Tuning a nanobody against topoisomerase II

The nanobody covers a patch of gammaproteobacterial topoisomerase II where strands lie beside a short helical stretch, presenting backbone groups, hydrophobic side chains and scattered charges.

Target sequence: MKQFHFSISLTPQEFKLAYSGSVKHVIVLTDEGSRVQIPVMRLQPFLLPNGVFGRFRLIIDHNNKFVRLERL

Starting nanobody: QVQLQESGGGLVQPGGSLRLSCAASGGTFGDDSLSWVRQAPGEGREWVSSIISNGRLMFYADSVKGRFTIARDNVKNTLYLLMDSLKSDDTAVYYCAKHDRRINSEGGFHWGQGTQVTVSS

A model of the two together, with the target as the first chain:
């Protein structure tokens, strides 16, 4: 399993734009220097009234398929 | 107050490329979210791409993903949209938009004047 770490800072309006448009993925520049693609739907459980904020760990399998996203 | 000016539009053939620029004056982009939005003749505005979190997060509409690249240069205080593999459906006026992340309402948006992109053979 591979792990990636990054910070997210999305206001409610920014998240709404990404979620309600024709966007399916966000591209994240991770702390490790990789660019990773995360389905926007995977961020929805972390949405609070002030948006999505925090540090996150992305776990993917050896085929680069999404396993889980954790807030740290 | 920040003012936004787009440039780099023009007439290109299908399959061609353009680079749009959006210069900010009277302020900086800071930690604001930055977007490109387009409007074709007779249609509403269509969101194209956004870059946020000081350049670490990038979003693309499915219609442009893989063909367009959004980027920002914090030193030059400039937003870019690199457009490759252009199609006639990309013909529109392209607007730069900035949202002050501290203002959680539509009053936090600032829009540029637009630049015309025309894709025709």
């Amino acid at each position: 399993m591979k792990q990636f770490h990054f910070s997210i800072s999305l206001t409610p309006q920014e998240f709404k734009l990404a979620y309600s448009g024709s966007v399916k993925h966000v591209i994240v520049l991770t702390d490790e220097g990789s660019r990773v693609q995360i389905p926007v739907m995977r961020l929805q459980p972390f949405l609070l009234p002030n948006g999505v904020f925090g540090r996150f760990r992305l776990i993917i399998d050896h085929n680069n398929k999404f396993v889980r996203l954790e807030r740290l | 107050q920040v003012q936004l000016q787009e440039s780099g539009g023009g007439l290109v053939q299908p399959g061609g490329s353009l680079r749009l620029s959006c210069a900010a004056s009277g302020g900086t982009f800071g930690d604001d979210s930055l977007s490109w939005v387009r409007q074709a003749p007779g249609e509403g505005r269509e969101w194209v791409s956004s870059i946020i979190s000081n350049g670490r997060l990038m979003f693309y509409a499915d219609s442009v993903k893989g063909r367009f690249t959004i980027a920002r240069d914090n030193v030059k205080n400039t937003l870019y949209l690199l457009m490759d593999s252009l199609k006639s459906d990309d013909t529109a006026v392209y607007y730069c938009a900035k949202h002050d992340r501290r203002i959680n309402s539509e009053g936090g948006f600032h829009w540029g004047q637009g630049t015309q992109v025309t894709v025709s053979s």

Numbering runs sequentially along each chain, not by an antibody scheme. Structures and outcomes alike come from computer prediction, with nothing measured in a lab. Each trial makes swaps in the parent, the best nanobody so far, and is compared with it. Residues belong to the nanobody unless marked as the target's.

Problem 1. What do S105M and F109W in CDR3 do?

Solution. Predicted affinity is about unchanged, so the parent stays. Methionine rests against target Q13, which serine only grazes, while neither ring at 109 makes a lasting contact. Elsewhere R56 gains a hydrogen bond to the backbone of target L29, but contacts lost at target L10, E14 and L17 may offset the gains.

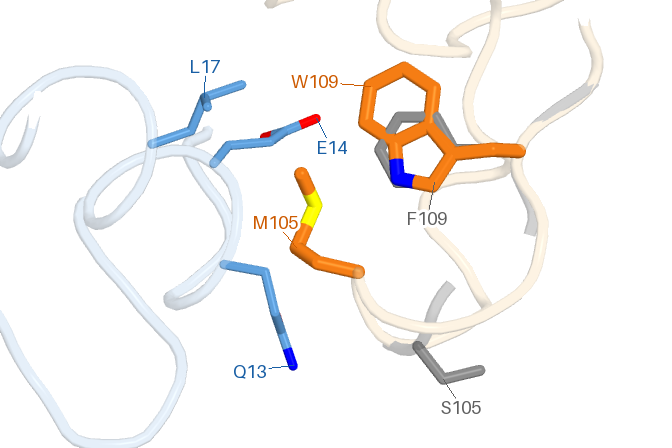
S105M and F109W near target Q13, E14 and L17, with the old binder laid onto the new pose, old side chains gray, new ones orange and target residues blue. Here and below, any dashes link polar atoms that lie close in one sampled model; the text goes by what most predictions agree on, which may be fewer bonds.

Problem 2. How do L57Y and N104Y fare?

Solution. The calculation strongly disfavors them. In the parent, CDR2 residue L57 nestles among target L10, V26 and V28, while N104 skims target P12 and Q13. Tyrosine may be too bulky for that hydrophobic cluster, but the variant has no reliable modelled placement to confirm this.

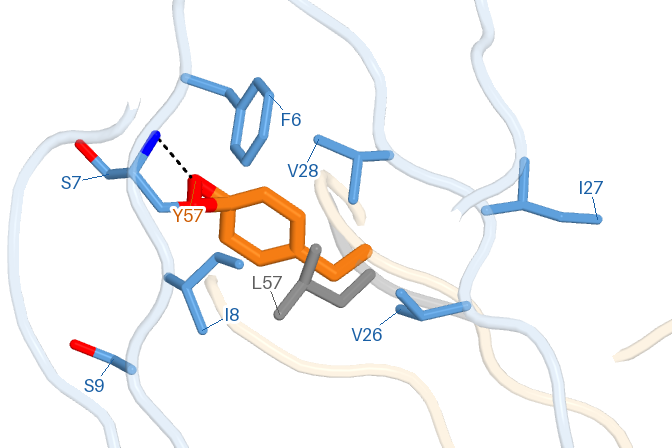
L57Y beside target I8, V26 and V28.

Problem 3. What follows from I52R with S105E?

Solution. Predicted affinity decreases sharply. I52 in CDR2 lies against target L10 and E14, whereas S105 is peripheral. Arginine could in principle pair with that glutamate, yet no convincing complex emerges. Losing a compact hydrophobic side chain beside the target leucine is a plausible cause.

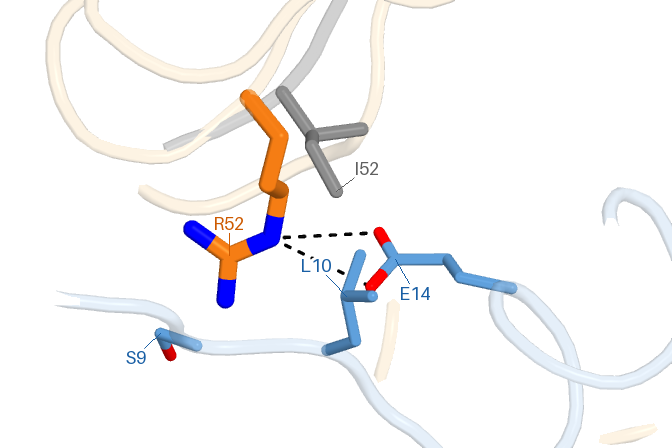
I52R beside target S9, L10 and E14.

Problem 4. How does I52K with F59V compare with the parent?

Solution. It is heavily disfavored by the calculation, and its placement is uncertain. Position 52 again receives a charge, while valine replaces a ring spanning target L10, A18, V23 and V26. Either swap could leave hydrophobic surface poorly covered.

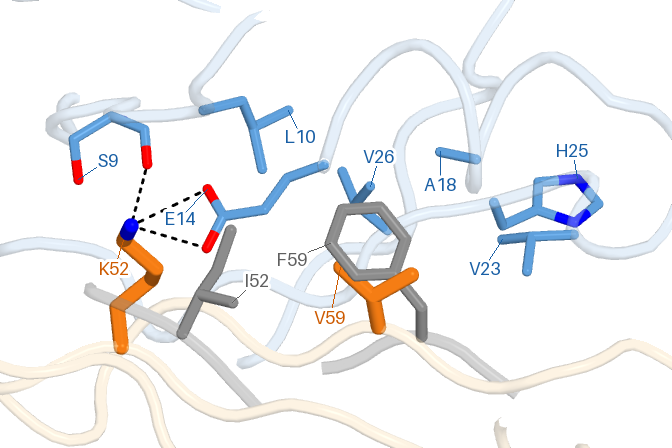
F59V and I52K with target L10, E14, A18, V23 and V26.

Problem 5. What is the effect of S53N and N104D?

Solution. The calculation shows no real preference, and neither swap is kept. Asparagine turns a faint touch on target S9 into close contact and a hydrogen bond to its backbone. Aspartate hydrogen-bonds to target Q13, which N104 only brushes. However, S33 eases away from target E14 and R101 sits less snugly on target S9, perhaps cancelling the benefit.

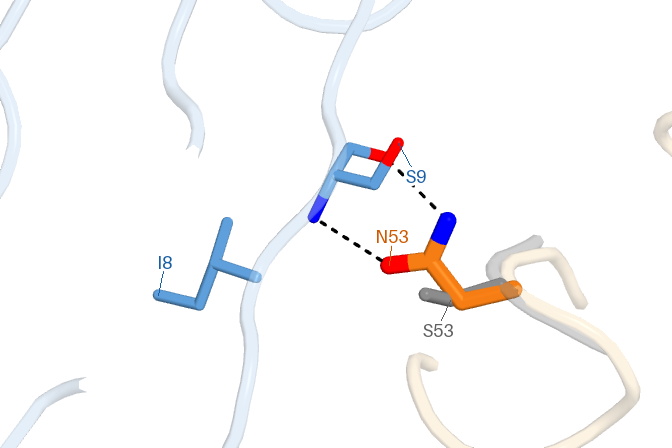
S53N next to target I8 and S9.

Problem 6. What happens with I52Y and L57W?

Solution. Predicted affinity decreases. The parent's aliphatic side chains both meet target L10, and large rings may crowd that shared space. The variant cannot be placed with confidence, so crowding remains an inference.

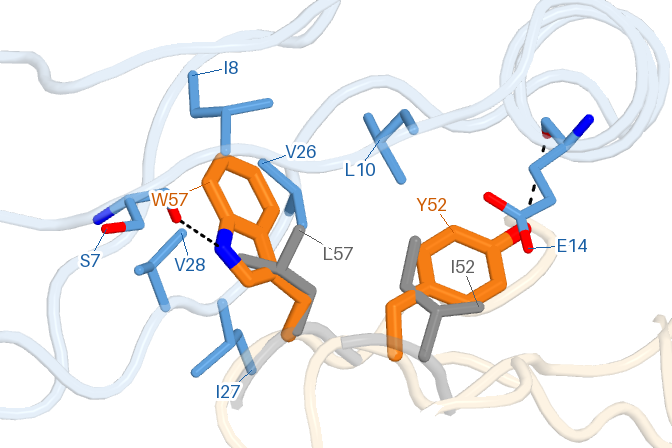
L57W and I52Y among target I8, L10, E14, V26 and V28.

Problem 7. How does the calculation judge S33K and S35Y in CDR1?

Solution. It strongly disfavors the pair. The small parent serines face the target helix, S33 touching target E14 and S35 just reaching target L17. No dependable arrangement is found for the variant. There may be too little room here, even for a lysine that complements the glutamate's charge.

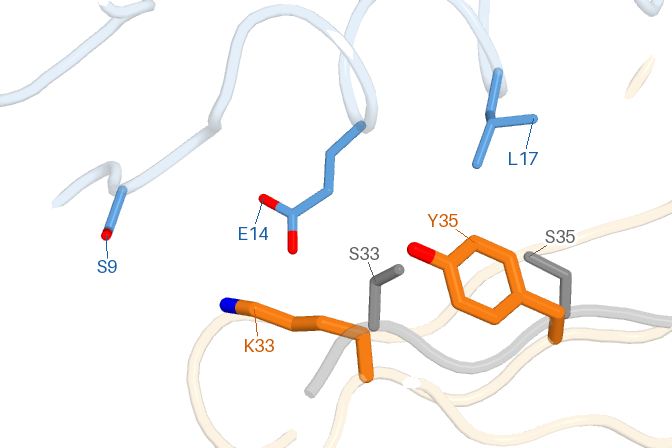
S33K and S35Y near target S9, E14 and L17.

Problem 8. What comes of R101S with S105G?

Solution. These swaps are disfavored by the calculation. R101 hydrogen-bonds to the backbone and side chain of target S9, leans on target T11 and forms a salt bridge with target E14. The new contacts are uncertain, but serine lacks the reach and charge for that role, a likelier cost than trimming S105.

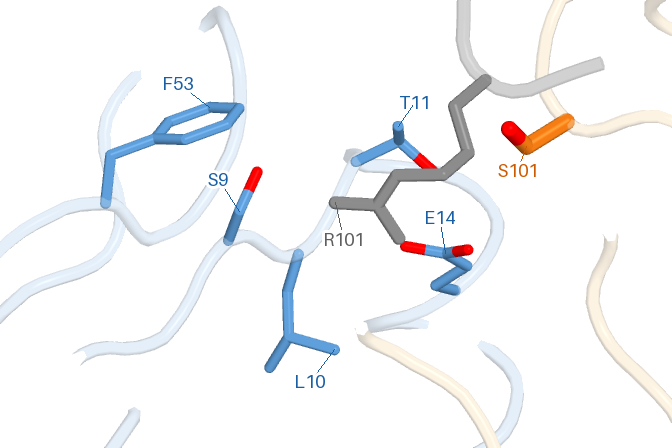
R101S with target S9, T11 and E14.

Problem 9. Where do S33E and R56N leave the design?

Solution. Its predicted affinity decreases, and its position on the target is unclear. Glutamate at 33 may repel target E14. R56 bonds to target L29 backbone to backbone, which asparagine could also do, so the charge clash is the more natural guess.

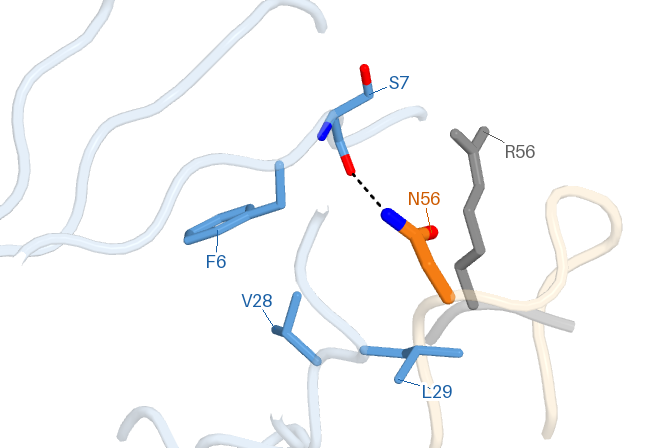
R56N near target F6, S7, V28 and L29.

Problem 10. What do M58E and S105T change?

Solution. Predicted affinity holds about level, and the parent stays. Position 58 keeps its backbone hydrogen bond with target I27 but trades methionine's nonpolar contact there for a salt bridge to target R35, possibly an even exchange. Threonine, like serine, only grazes target Q13.

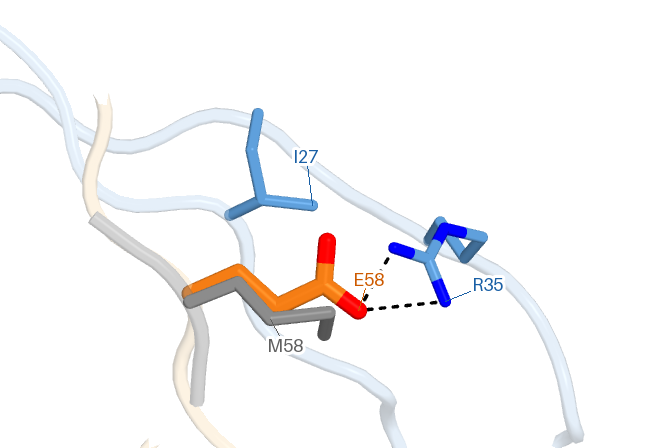
M58E beside target I27 and R35.

Problem 11. How do N104S and S105H fare?

Solution. The calculation rates them much like the parent. Faint contacts with target P12 and Q13 disappear, suggesting that this part of CDR3 contributes little in the starting design.

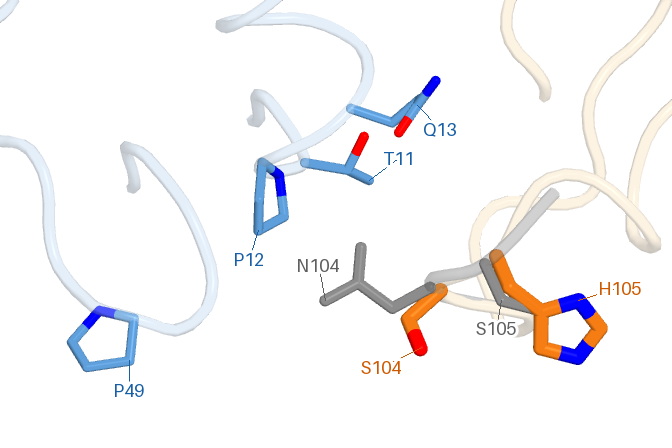
N104S and S105H near target T11, P12 and Q13.

Problem 12. What about S105T with E106D?

Solution. There is little change in predicted affinity. Position 105 still brushes target Q13, while the shorter acid at 106 loses its own marginal touch on that residue, apparently at little cost.

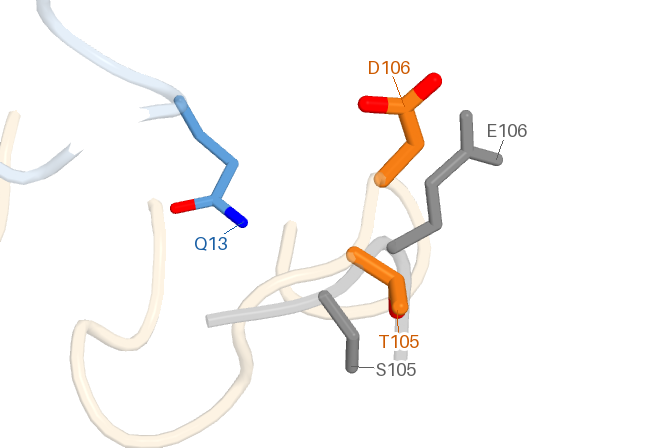
S105T and E106D beside target Q13.

Problem 13. What results from S35G and F109M?

Solution. The calculation is indifferent, so the starting design remains the parent. Glycine gives up a slight contact with target L17, and position 109 stays unengaged. Contacts of S33, W47 and F59 with target E14, L17 and L10, respectively, also lapse. The contacts do not explain why no penalty follows.

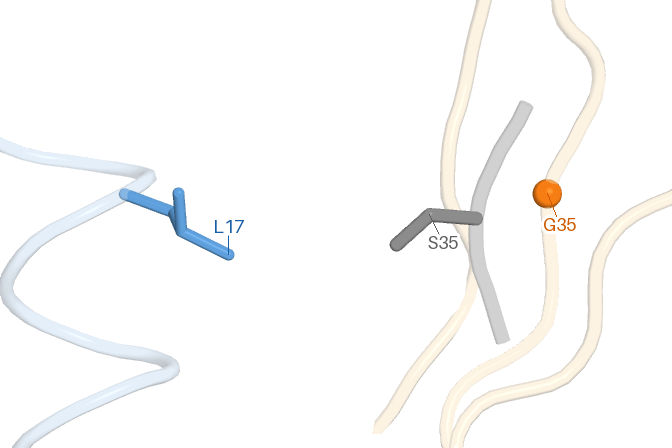
S35G next to target L17.

Problem 14. How does S53Q with M58E compare with the parent?

Solution. Predicted affinity increases greatly, and this design becomes the parent. Where serine hardly reaches target S9, glutamine hydrogen-bonds to the backbone of target S7 and S9 and lies along target I8 and S9. E58 forms a salt bridge with target R35 while retaining both the backbone bond and close contact with target I27.

Framework residues A61 and D62 also engage target G21, although F59 slips off target L10 and R101 fits less closely against target E14. Since M58E is part of a neutral pair in trial 10, glutamine's reach, longer than asparagine's in trial 5, may be decisive. Neither swap is tested alone, however, and they may cooperate.

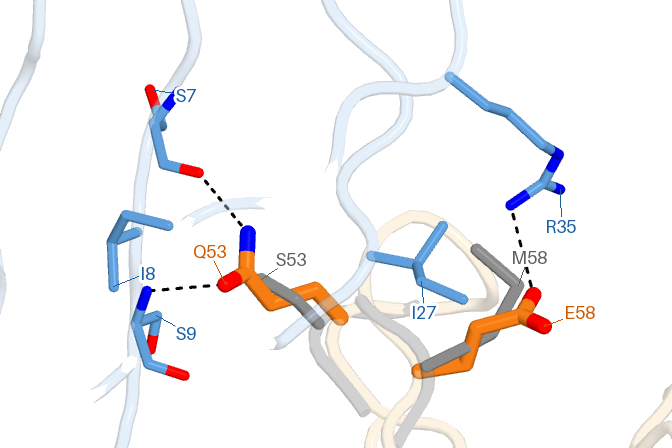
M58E and S53Q with target S7, I8, S9, I27 and R35.

Problem 15. What do S33T and S105I do to this parent?

Solution. They are strongly disfavored by the calculation. Threonine turns a weak touch on target E14 into a hydrogen bond, but isoleucine loses the bond that this parent's S105 backbone makes to target Q13. W47, A61 and D62 all leave target G21. That shift may outweigh new contacts of F59 with target L10 and D62 with target K24.

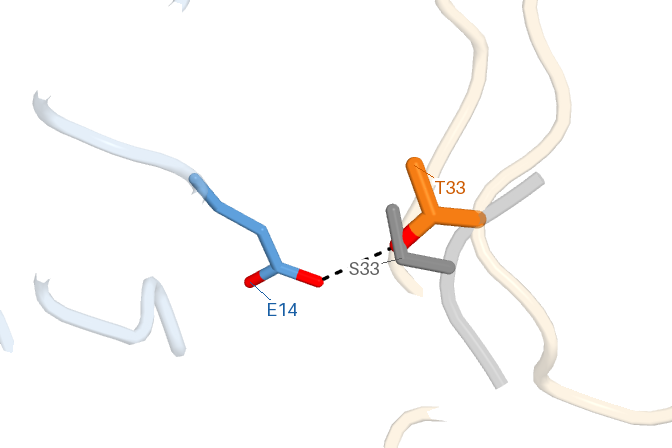
S33T beside target E14.

Problem 16. What is the outcome of S33H with L57M?

Solution. A large decrease in predicted affinity follows. Histidine presses against target E14 and hydrogen-bonds to it, while methionine keeps leucine's contacts with target I8, L10, V26 and V28. F59 and D62 gain contacts too, but W47, I52 and E58 lose their close fit with target G21, E14 and I27, respectively. A larger residue at 33 may be displacing its neighbors, though methionine could share the blame.

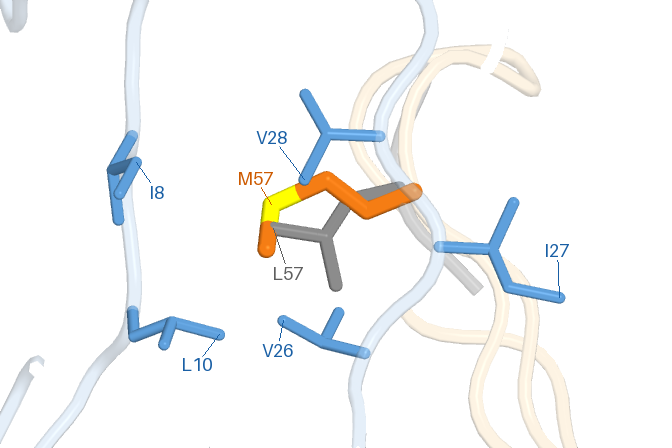
L57M among target I8, L10, V26 and V28.

Problem 17. How do R101Q and E106H fare?

Solution. Predicted affinity decreases steeply. Neither new side chain holds on to the target, so arginine's hydrogen bonds to target S9 and salt bridge to target E14 vanish, along with E106's light touch on target Q13. Framework links to target G21 and Q37 also go, despite added contacts from F59 and I103. Together with trial 8, this points toward a need for R101.

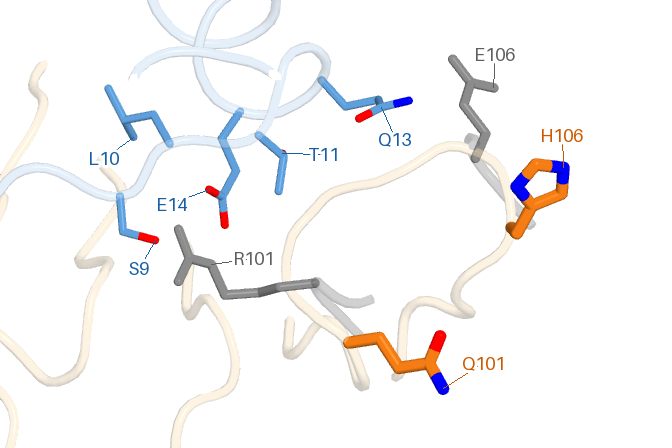
R101Q and E106H near target S9, T11, Q13 and E14.

Problem 18. What happens with R56K and L57I?

Solution. The pair is favored by the calculation and is carried forward. Lysine preserves the backbone hydrogen bond with target L29 and now also rests against that residue. Isoleucine keeps contact with target I8 and V28 but gives up target L10 and V26. The added lysine contact or the strand preference of beta-branched isoleucine may help, but their effects cannot be separated.

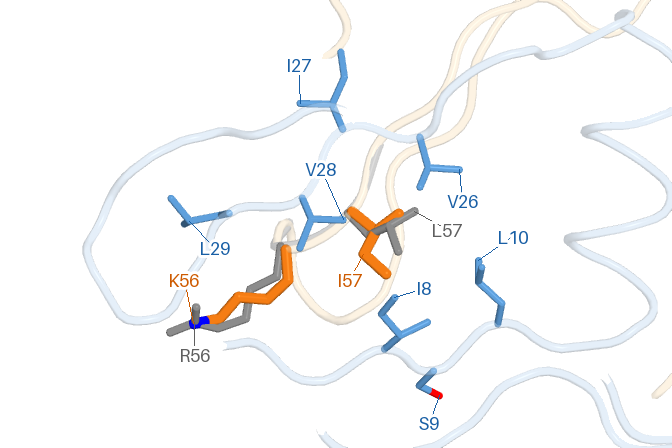
L57I and R56K with target I8, L10, V26, V28 and L29.

The best design overall carries S53Q, R56K, L57I and M58E, and its predicted affinity is far above that of the start, with a confidently modelled interface.

Final nanobody: QVQLQESGGGLVQPGGSLRLSCAASGGTFGDDSLSWVRQAPGEGREWVSSIIQNGKIEFYADSVKGRFTIARDNVKNTLYLLMDSLKSDDTAVYYCAKHDRRINSEGGFHWGQGTQVTVSS

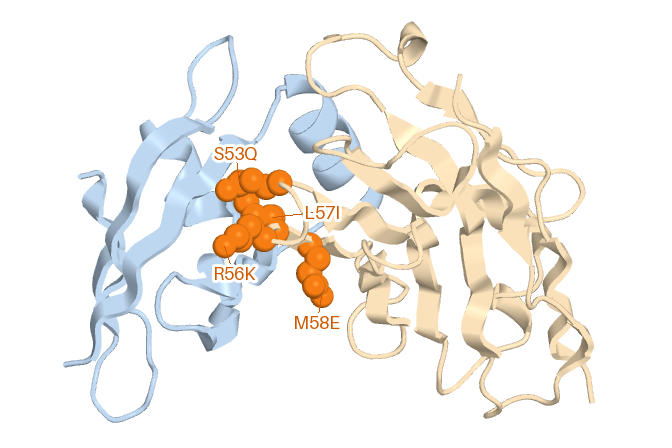
The whole final complex, with the target pale blue, the binder pale orange and side chains that differ from the start as orange spheres.

The predictions favor a binder that lays CDR2 along the target's strands, with backbone bonds from positions 56 and 58 to target L29 and I27. The preferred combination has glutamine at 53 reaching the backbone of target S7 and S9, lysine at 56, and glutamate at 58 facing target R35. Compact aliphatic residues at 52 and 57, with aromatic W47 and F59, cover the hydrophobic surface. Arginine at 101 ties together target S9 and E14, while framework D62 and K65 hold target G21, K24 and Q37.

Because the swaps come in pairs, the cautions are inferences. The predictions favor keeping serine at 33 and a small residue at 35, and avoiding positive charge at 52, large rings at 52 or 57, and shorter side chains at 59 or 101. Swaps at 104 to 106 and 109 bring no predicted gain, and an extra hydrogen bond appears useful only when the surrounding interface stays seated.